Side-chain substitutions in a nanobody against a SURF1-like protein

The binder covered a patch of strands and loops, with a little helix, on a SURF1-like protein from Pseudomonadota. This surface mixed aromatic and aliphatic side chains with charged ones.

Target sequence: MAILCGLGFWQLERRDWKLALIAQVERNMAAPPITLDAALALPPADAQYRHVRLEGRFDHAHESYVFTTDAGAAVYHVLTPFHPNDGRTLMVDRGEVPRERLDPATRAAGNAAGPAQVVGVWRVPDPPGGFTPAPDSTAHIWYARDLAGMSETQGLTLAAPVVIEADARPNPGGWPRGGRTVVTFRNQHLSYAVTWFGLAACLLGVWLAYHVSRGRIGWK

Starting binder, a 119-residue nanobody: QVQLVESGGGLVQAGGSLRLSCTASGRTGSIIEMAWFRQAPGKEREFLATVMWNFGSTYYMDSVKGRFTISRDKGKNTVYLQMDSLKPEDTAVYYCTALIYGGRFTDYWGQGTQVTVSS

Here is the predicted structure of the unmutated complex.
């Protein structure tokens, strides 16, 4: 009885923690864009999911491609170094392309040289998992947003270990499409809590029925 | 020049199974992935499944997950689609595709093979 109830309460505490995290993410994403310096001055948890406005130039010659299925379809994210006017370097996820648009020549209109503005979401990427496939260094195909590996391969020094996920503002030619990573938190803790409390209630009911039927607890 | 030749299509009754295969020939270079799409009459082309060539990792559209299985044989440059528990809604032309890198990315498509599922 006590163990099942304790497991139920533990699940409810985990659910509350995740709901608070989701609320912070929503507040950060709703906030107005900030500068690069303002984002760097924030604690990492406060900068995560904030919009950042950048002005500078893309380095379209050094694209990296991340294969993903996060949107329920197989797509590639185009990660392009971006040089703010202050001489620093950031990695920008310009968005999704289908496989037929992976080659830069098929989307040349979107890879214009010269001054550019980016508004995007500040993201610390998840580290590669233990089973993440090795990248294809010749084709620059990656299976995780391994900024350290990309930086080493491309000879880059990033101002922060983050990706700026470009907003939905259209690129010339229609590609890449700024794809918002869906912030999905699996909230199974309520379902688990209901299960644990349900089991406790069932066990209590059986215990009471047994003892009442044997005249131990009930009125006779 | 890369050519993709699909085979294995045909007529099958609902609940049945088919296995499609597709072989890449010619100057195949470095195959990045091979995939299957389908197009039913009057509908847009639909992605089904892909296999990443070097590691064999597979990815499926939710509508076919658990019913369709993609696999590959690197030695034969061949990808397969095992289709089980077929429904009349699966009736379509099925296309094999290959993404190949040889200094640039090129997406090659086969001619397609008809799959018809009768009730």
């Amino acid at each position: 009885m006590a163990i099942l109830c304790g497991l139920g309460f533990w699940q409810l505490e985990r659910r509350d923690w995740k709901l608070a995290l989701i609320a912070q993410v929503e507040r950060n994403m709703a906030a107005p864009p900030i500068t690069l310096d303002a984002a760097l001055a924030l604690p990492p948890a406060d900068a995560q999911y904030r919009h950042v406005r950048l002005e500078g130039r893309f380095d379209h010659a050094h694209e990296s491609y991340v294969f993903t299925t996060d949107a329920g379809a197989a797509v590639y994210h185009v990660l392009t170094p971006f040089h703010p006017n202050d001489g620093r370097t950031l990695m920008v996820d310009r968005g999704e392309v289908p496989r037929e648009r992976l080659d830069p020549a098929t989307r040349a209109a979107g890879n214009a040289a010269g001054p550019a503005q980016v508004v995007g979401v500040w993201r610390v990427p998840d580290p590669p998992g233990g089973f993440t496939p090795a990248p294809d260094s010749t084709a620059h195909i990656w299976y995780a947003r391994d900024l350290a590996g990309m930086s080493e391969t491309q000879g880059l020094t990033l101002a922060a270990p983050v990706v700026i996920e470009a907003d939905a503002r259209p690129n010339p030619g229609g590609w890449p499409r700024g794809g918002r990573t869906v912030v999905t938190f699996r909230n199974q803790h309520l379902s688990y809590a209901v299960t644990w409390f349900g089991l406790a209630a069932c066990l209590l009911g059986v215990w009471l029925a047994y003892h009442v039927s044997r005249g131990r607890i009930g009125w006779k | 020049q890369v050519q993709l030749v699909e085979s294995g299509g045909g007529l099958v009754q609902a609940g049945g199974s088919l296995r499609l295969s597709c072989t890449a020939s010619g100057r195949t270079g470095s195959i990045i992935e091979m995939a299957w799409f389908r197009q039913a009459p009057g509908k847009e082309r639909e992605f089904l499944a892909t296999v990443m060539w070097n590691f064999g990792s597979t990815y499926y559209m939710d509508s076919v997950k658990g019913r369709f299985t993609i696999s590959r044989d690197k030695g034969k440059n061949t990808v397969y689609l095992q289709m089980d528990s077929l429904k009349p809604e699966d009736t379509a032309v099925y296309y094999c595709t290959a993404l190949i890198y040889g200094g640039r990315f090129t997406d090659y498509w086969g001619q397609g093979t008809q799959v018809t599922v009768s009730s």

Residues are numbered sequentially along each chain, not by an antibody scheme. All structures and binding effects described here were predicted by a model, and none should be taken as an experimental result. Each trial altered the incumbent, the best design up to that point, and was compared with it.

Trial 1. The binder received serine in place of Tyr59 in CDR2 and phenylalanine in place of Asp107 in CDR3. The tyrosine had rested on target Phe67 and Thr69, while the aspartate formed a salt bridge with target Arg99 close to the like-charged Glu100. The variant scored above the start and became the incumbent. Ser59 hydrogen-bonded to the backbone of target Gly72, and Phe107 lay against Arg99 and Glu100, although binder Glu33 and Thr97 lost hydrogen bonds. Relief of charge repulsion may have helped, but this trial alone could not apportion the credit.

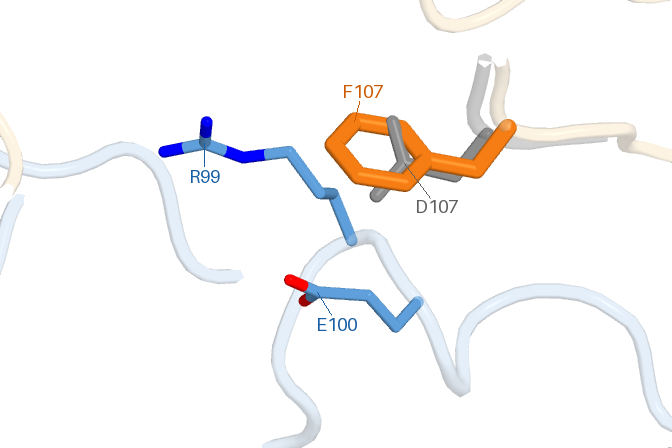
Phenylalanine in place of Asp107 beside target Arg99 and Glu100, with the old side chain gray, the new one orange and target residues blue. Dashes in these pictures mark polar contacts in a single prediction; the discussion ignores those that don't recur across predictions.

Trial 2. Tyrosine went in place of Glu33 in CDR1, and serine in place of Ala35. The glutamate had formed a salt bridge with target Arg99, which the alanine only grazed. Predicted binding was greatly reduced, and the model could not place the binder reliably. Loss of the charge pair was a plausible cause, though the serine might have contributed.

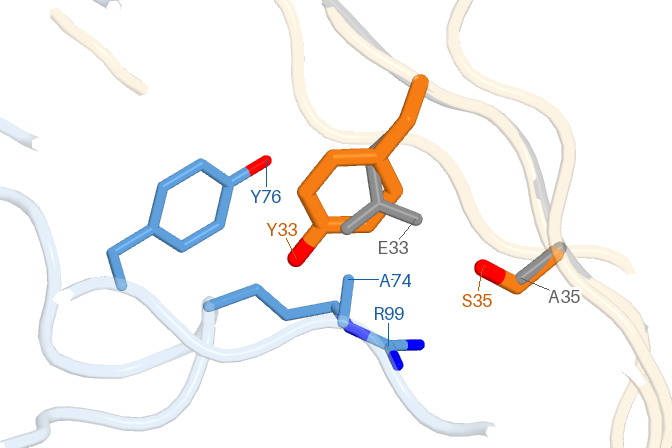
Tyrosine in place of Glu33 and serine in place of Ala35, overlaid on the earlier pose near target Ala74, Tyr76 and Arg99.

Trial 3. This variant carried serine in place of Asn54 in CDR2 and tyrosine in place of Arg104 in CDR3. The asparagine had no consistent target contact, and the arginine, salt-bridged to target Asp103 in the starting design, now only brushed it. The pair scored far below the incumbent. Ser54 likewise stayed clear and Tyr104 just reached Asp103, so the contacts left the drop unexplained.

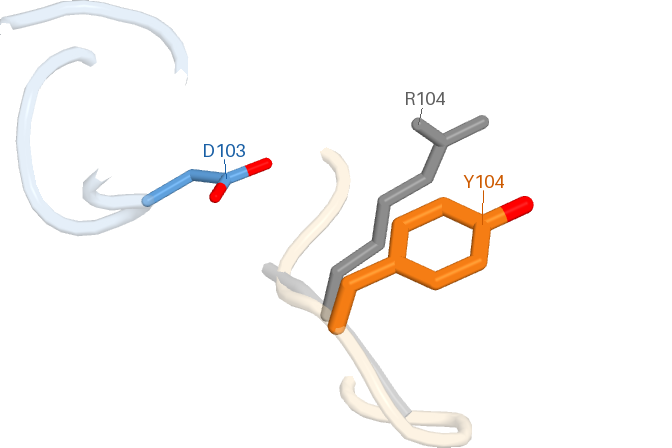
Tyrosine in place of Arg104, shown with target Asp103.

Trial 4. Threonine was tried in place of Met52, a CDR2 residue lying against target Phe67 and Tyr143. Predicted binding was essentially unchanged, and the incumbent stayed. The shorter threonine kept Phe67 but lost Tyr143, suggesting that this second contact was dispensable.

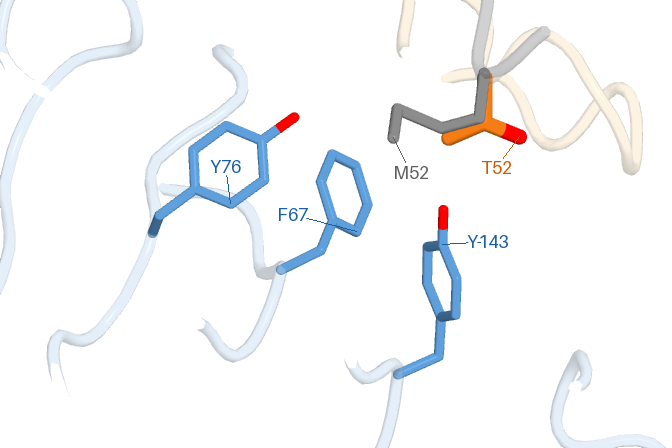
Threonine in place of Met52, among target Phe67, Tyr76 and Tyr143.

Trial 5. Tyrosine in place of Glu33, the partner of target Arg99, was next tested alone. It was expected to reduce affinity sharply, and no dependable binding arrangement emerged. This substitution was therefore enough to cause a drop like that in trial 2. A neutral ring could not supply the salt bridge and may also have crowded the site.

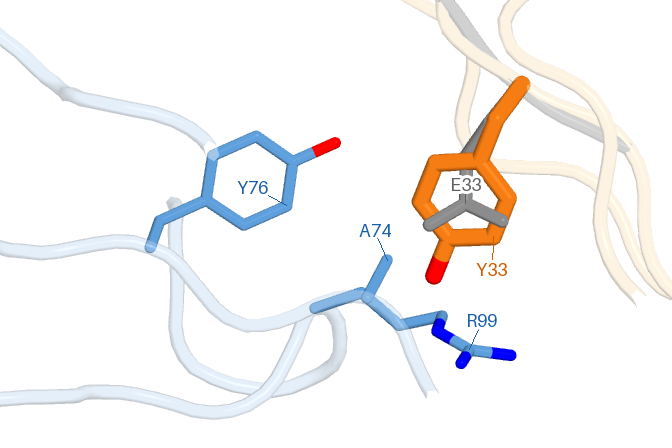
Tyrosine in place of Glu33, overlaid on the earlier pose with target Ala74, Tyr76 and Arg99.

Trial 6. CDR3 received histidine in place of both Phe105 and Phe107. Phe105 had nestled among target Tyr65, Leu102, Asp103, Ala139 and Ile141, its backbone hydrogen-bonded to Asp103, while Phe107 covered Arg99 and Glu100. The variant scored below the incumbent. His107 kept both neighbors, whereas His105 packed against only Tyr65 and Leu102 and traded the Asp103 bond for one to the Ala139 backbone. A smaller, more polar ring probably suited this largely hydrophobic pocket less well, although neither histidine was tested separately.

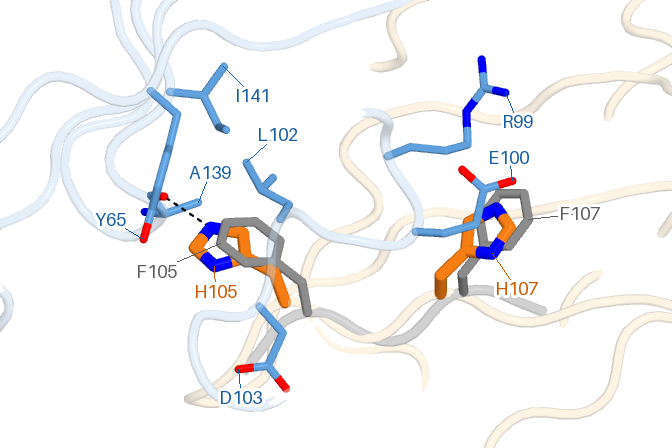
Histidine in place of Phe105 and Phe107, with target Tyr65, Arg99, Glu100, Leu102, Asp103, Ala139 and Ile141.

Trial 7. Glycine in place of Phe55 in CDR2 was combined with tyrosine in place of Leu99 in CDR3. The phenylalanine had contacted target Pro133, Ala134 and Tyr143, and the leucine target Tyr76. Predicted binding fell steeply, leaving the binder's position uncertain. Removing one ring could have sacrificed packing, and adding another could have caused crowding; either might have sufficed.

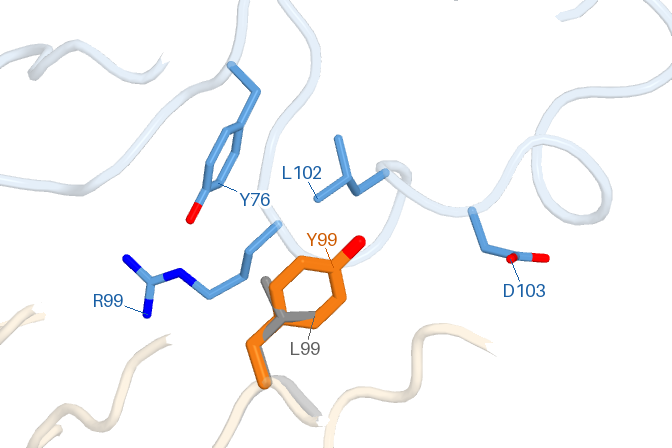
Tyrosine in place of Leu99, overlaid on the earlier pose near target Tyr76, Arg99, Leu102 and Asp103.

Trial 8. The only substitution was leucine in place of Arg104, which had made glancing contact with target Asp103. The design scored far below the incumbent and gave no trustworthy complex. So light a contact hardly explained this. Since trial 3 also removed the arginine, its positive charge near Asp103, or its influence on the shape of CDR3, may have mattered.

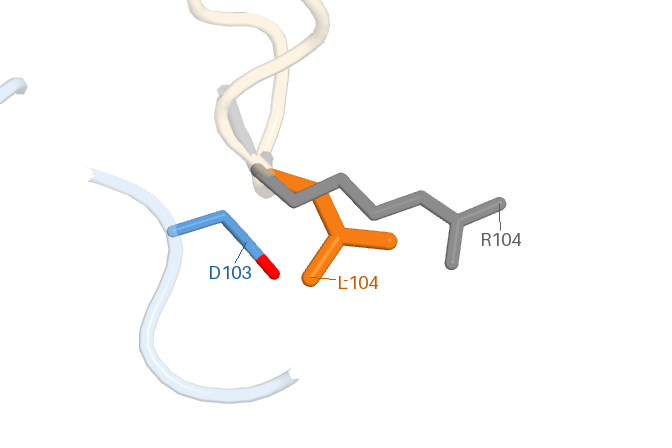
Leucine in place of Arg104, beside target Asp103.

Trial 9. Isoleucine was put in place of Tyr101, the CDR3 residue resting on target Thr138 and Ala139. A large loss of affinity was predicted, and the model settled on no convincing placement. Perhaps a branched aliphatic chain could not cover this target loop as the flat ring had.

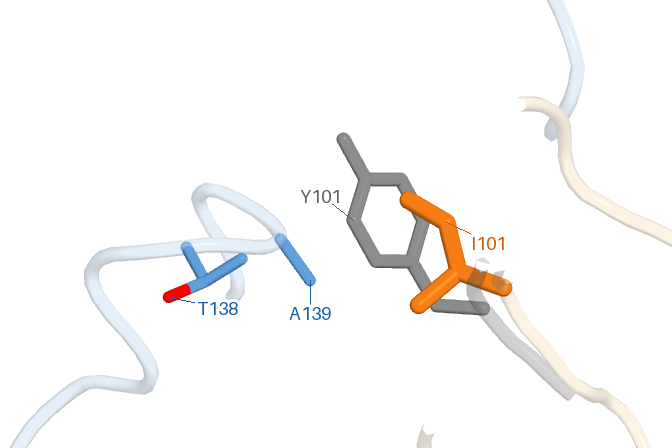
Isoleucine in place of Tyr101, with target Thr138 and Ala139.

Trial 10. The binder took methionine in place of Leu99, which touched target Tyr76, and leucine in place of Phe105, which filled the pocket around target Tyr65, Leu102 and Ile141. Predicted binding was much reduced, again without a reliable binding geometry. Both substitutions preserved hydrophobic character, so shape seemed to matter too. As in trial 6, losing Phe105 accompanied a decline, but its share was not isolated.

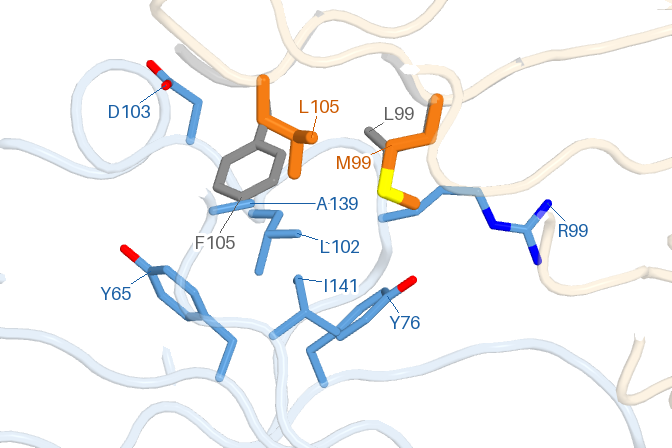
Methionine in place of Leu99 and leucine in place of Phe105, overlaid on the earlier pose near target Tyr65, Tyr76, Leu102 and Ile141.

Trial 11. Leucine was tested in place of Tyr101, against target Thr138 and Ala139. It scored far below the incumbent. Leu101 still touched both residues, so the identity of its neighbors did not account for the loss. Taken with the isoleucine result, this suggested a need for tyrosine's broad ring or its hydroxyl group.

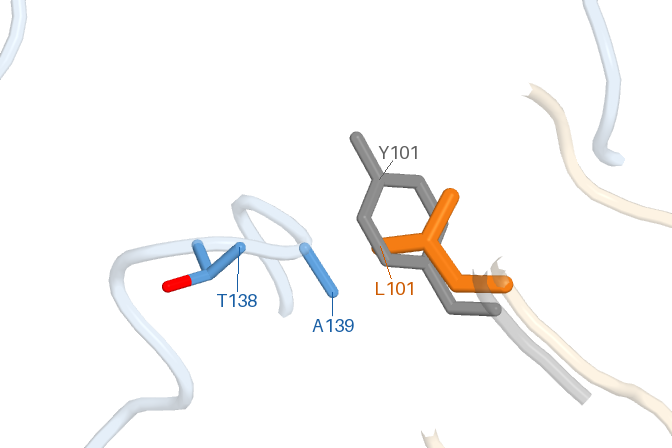
Leucine in place of Tyr101, next to target Thr138 and Ala139.

Trial 12. Asparagine went in place of Thr50, a CDR2 residue that only skimmed target Gly72 and Ala74. The variant scored about level with the incumbent and was not kept. Asn50 lightly touched target Phe67, Ala74 and Arg99. Binder Glu33 regained a hydrogen bond to target Tyr76, while Ser59 lost its bond to Gly72, changes that may have offset each other.

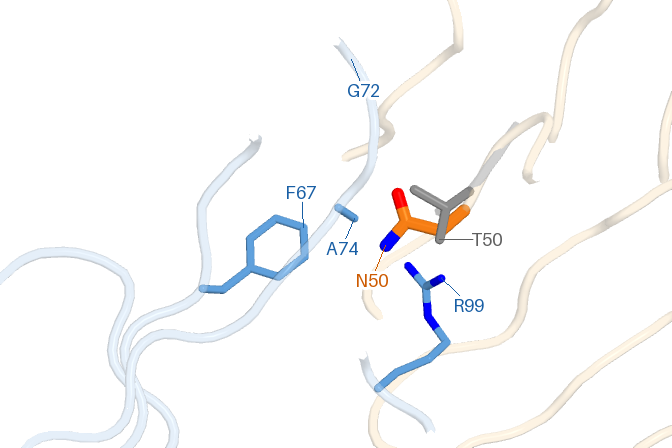
Asparagine in place of Thr50, among target Phe67, Gly72, Ala74 and Arg99.

Trial 13. Tyrosine in place of Phe55 was paired with arginine in place of Tyr101. The original rings had met target Pro133, Ala134 and Tyr143, and target Thr138 and Ala139, respectively. Together the substitutions were expected to reduce affinity greatly. Tyr55 retained only Pro133, while Arg101 hydrogen-bonded to the backbones of Thr138 and Ala139. The new bonds apparently did not offset the lost packing, though either substitution could have been responsible.

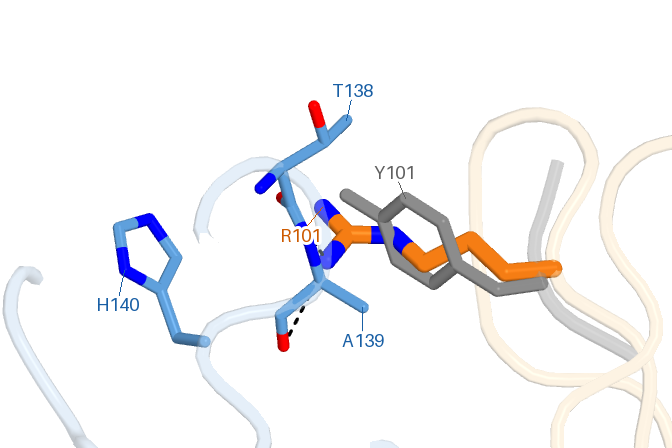
Arginine in place of Tyr101, with target Thr138, Ala139 and His140.

Trial 14. CDR1 received threonine in place of Ser30, which lay just within reach of target Asp136. Predicted binding showed no real change, so the incumbent remained. Thr30 made the same faint contact, and the interface's edge presumably had room for an extra methyl group.

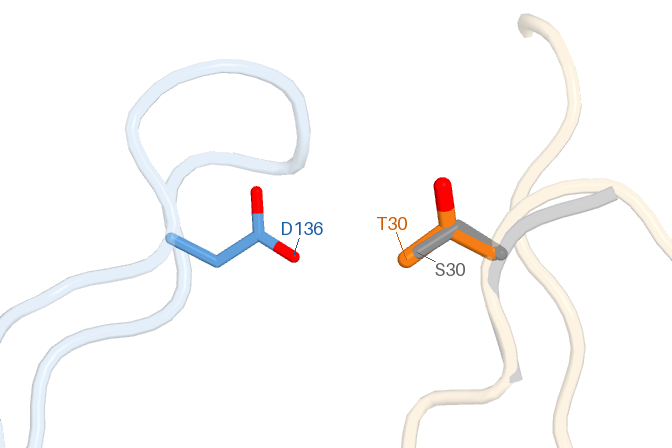
Threonine in place of Ser30, near target Asp136.

Trial 15. Tyrosine returned in place of Ser59, which had hydrogen-bonded to the backbone of target Gly72. Predicted binding improved, and the variant became the incumbent. Tyr59 again lay on target Phe67 and Thr69, binder Glu33 recovered its hydrogen bond to Tyr76, and framework Phe47 shifted onto target Ala74. Aromatic packing was probably worth more here than serine's hydrogen bond, implying that trial 1 had gained in spite of the serine.

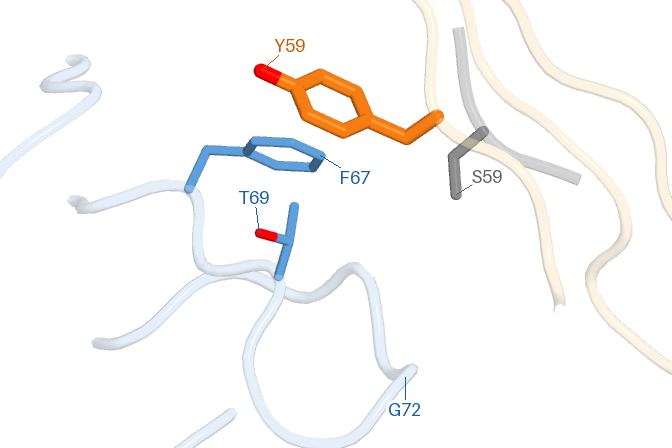
Tyrosine in place of Ser59, with target Phe67, Thr69 and Gly72.

The best design overall came from trial 15: QVQLVESGGGLVQAGGSLRLSCTASGRTGSIIEMAWFRQAPGKEREFLATVMWNFGSTYYMDSVKGRFTISRDKGKNTVYLQMDSLKPEDTAVYYCTALIYGGRFTFYWGQGTQVTVSS

It scored far above the start, with a confidently modelled interface. Its only net change, and thus the source of the gain, was phenylalanine in place of Asp107. The ring likely avoided repulsion from target Glu100 while covering the aliphatic portions of Arg99 and Glu100.

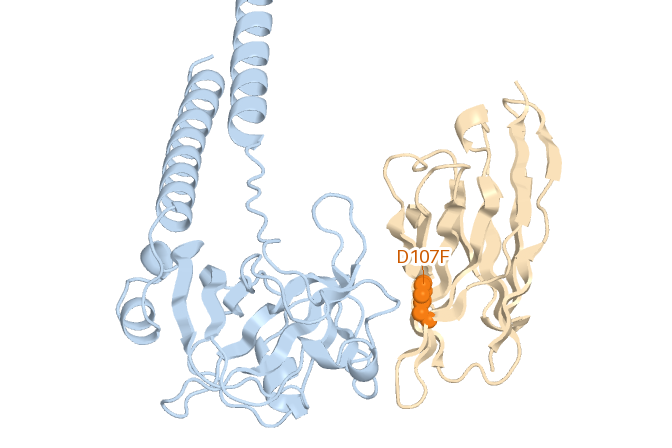
The final complex, with the target pale blue, the binder pale orange and the side chain that differs from the start as orange spheres.

Against this target, the predictions favored an acidic residue at binder position 33 to pair with target Arg99, and phenylalanine rather than a second acid at 107. They favored tyrosine at 59 over target Phe67 and Thr69, tyrosine at 101 over Thr138 and Ala139, and arginine at 104 near Asp103. On evidence from paired substitutions only, they also supported keeping Phe105 in its hydrophobic pocket, Phe55 against target Pro133 and Ala134, and Leu99 against target Tyr76. Binder positions 30, 50 and 52 each tolerated the one alternative tried. The changes to avoid were tyrosine at 33, aliphatic chains at 101, loss of the arginine at 104, and trading aromatic packing for hydrogen bonds to the target's backbone.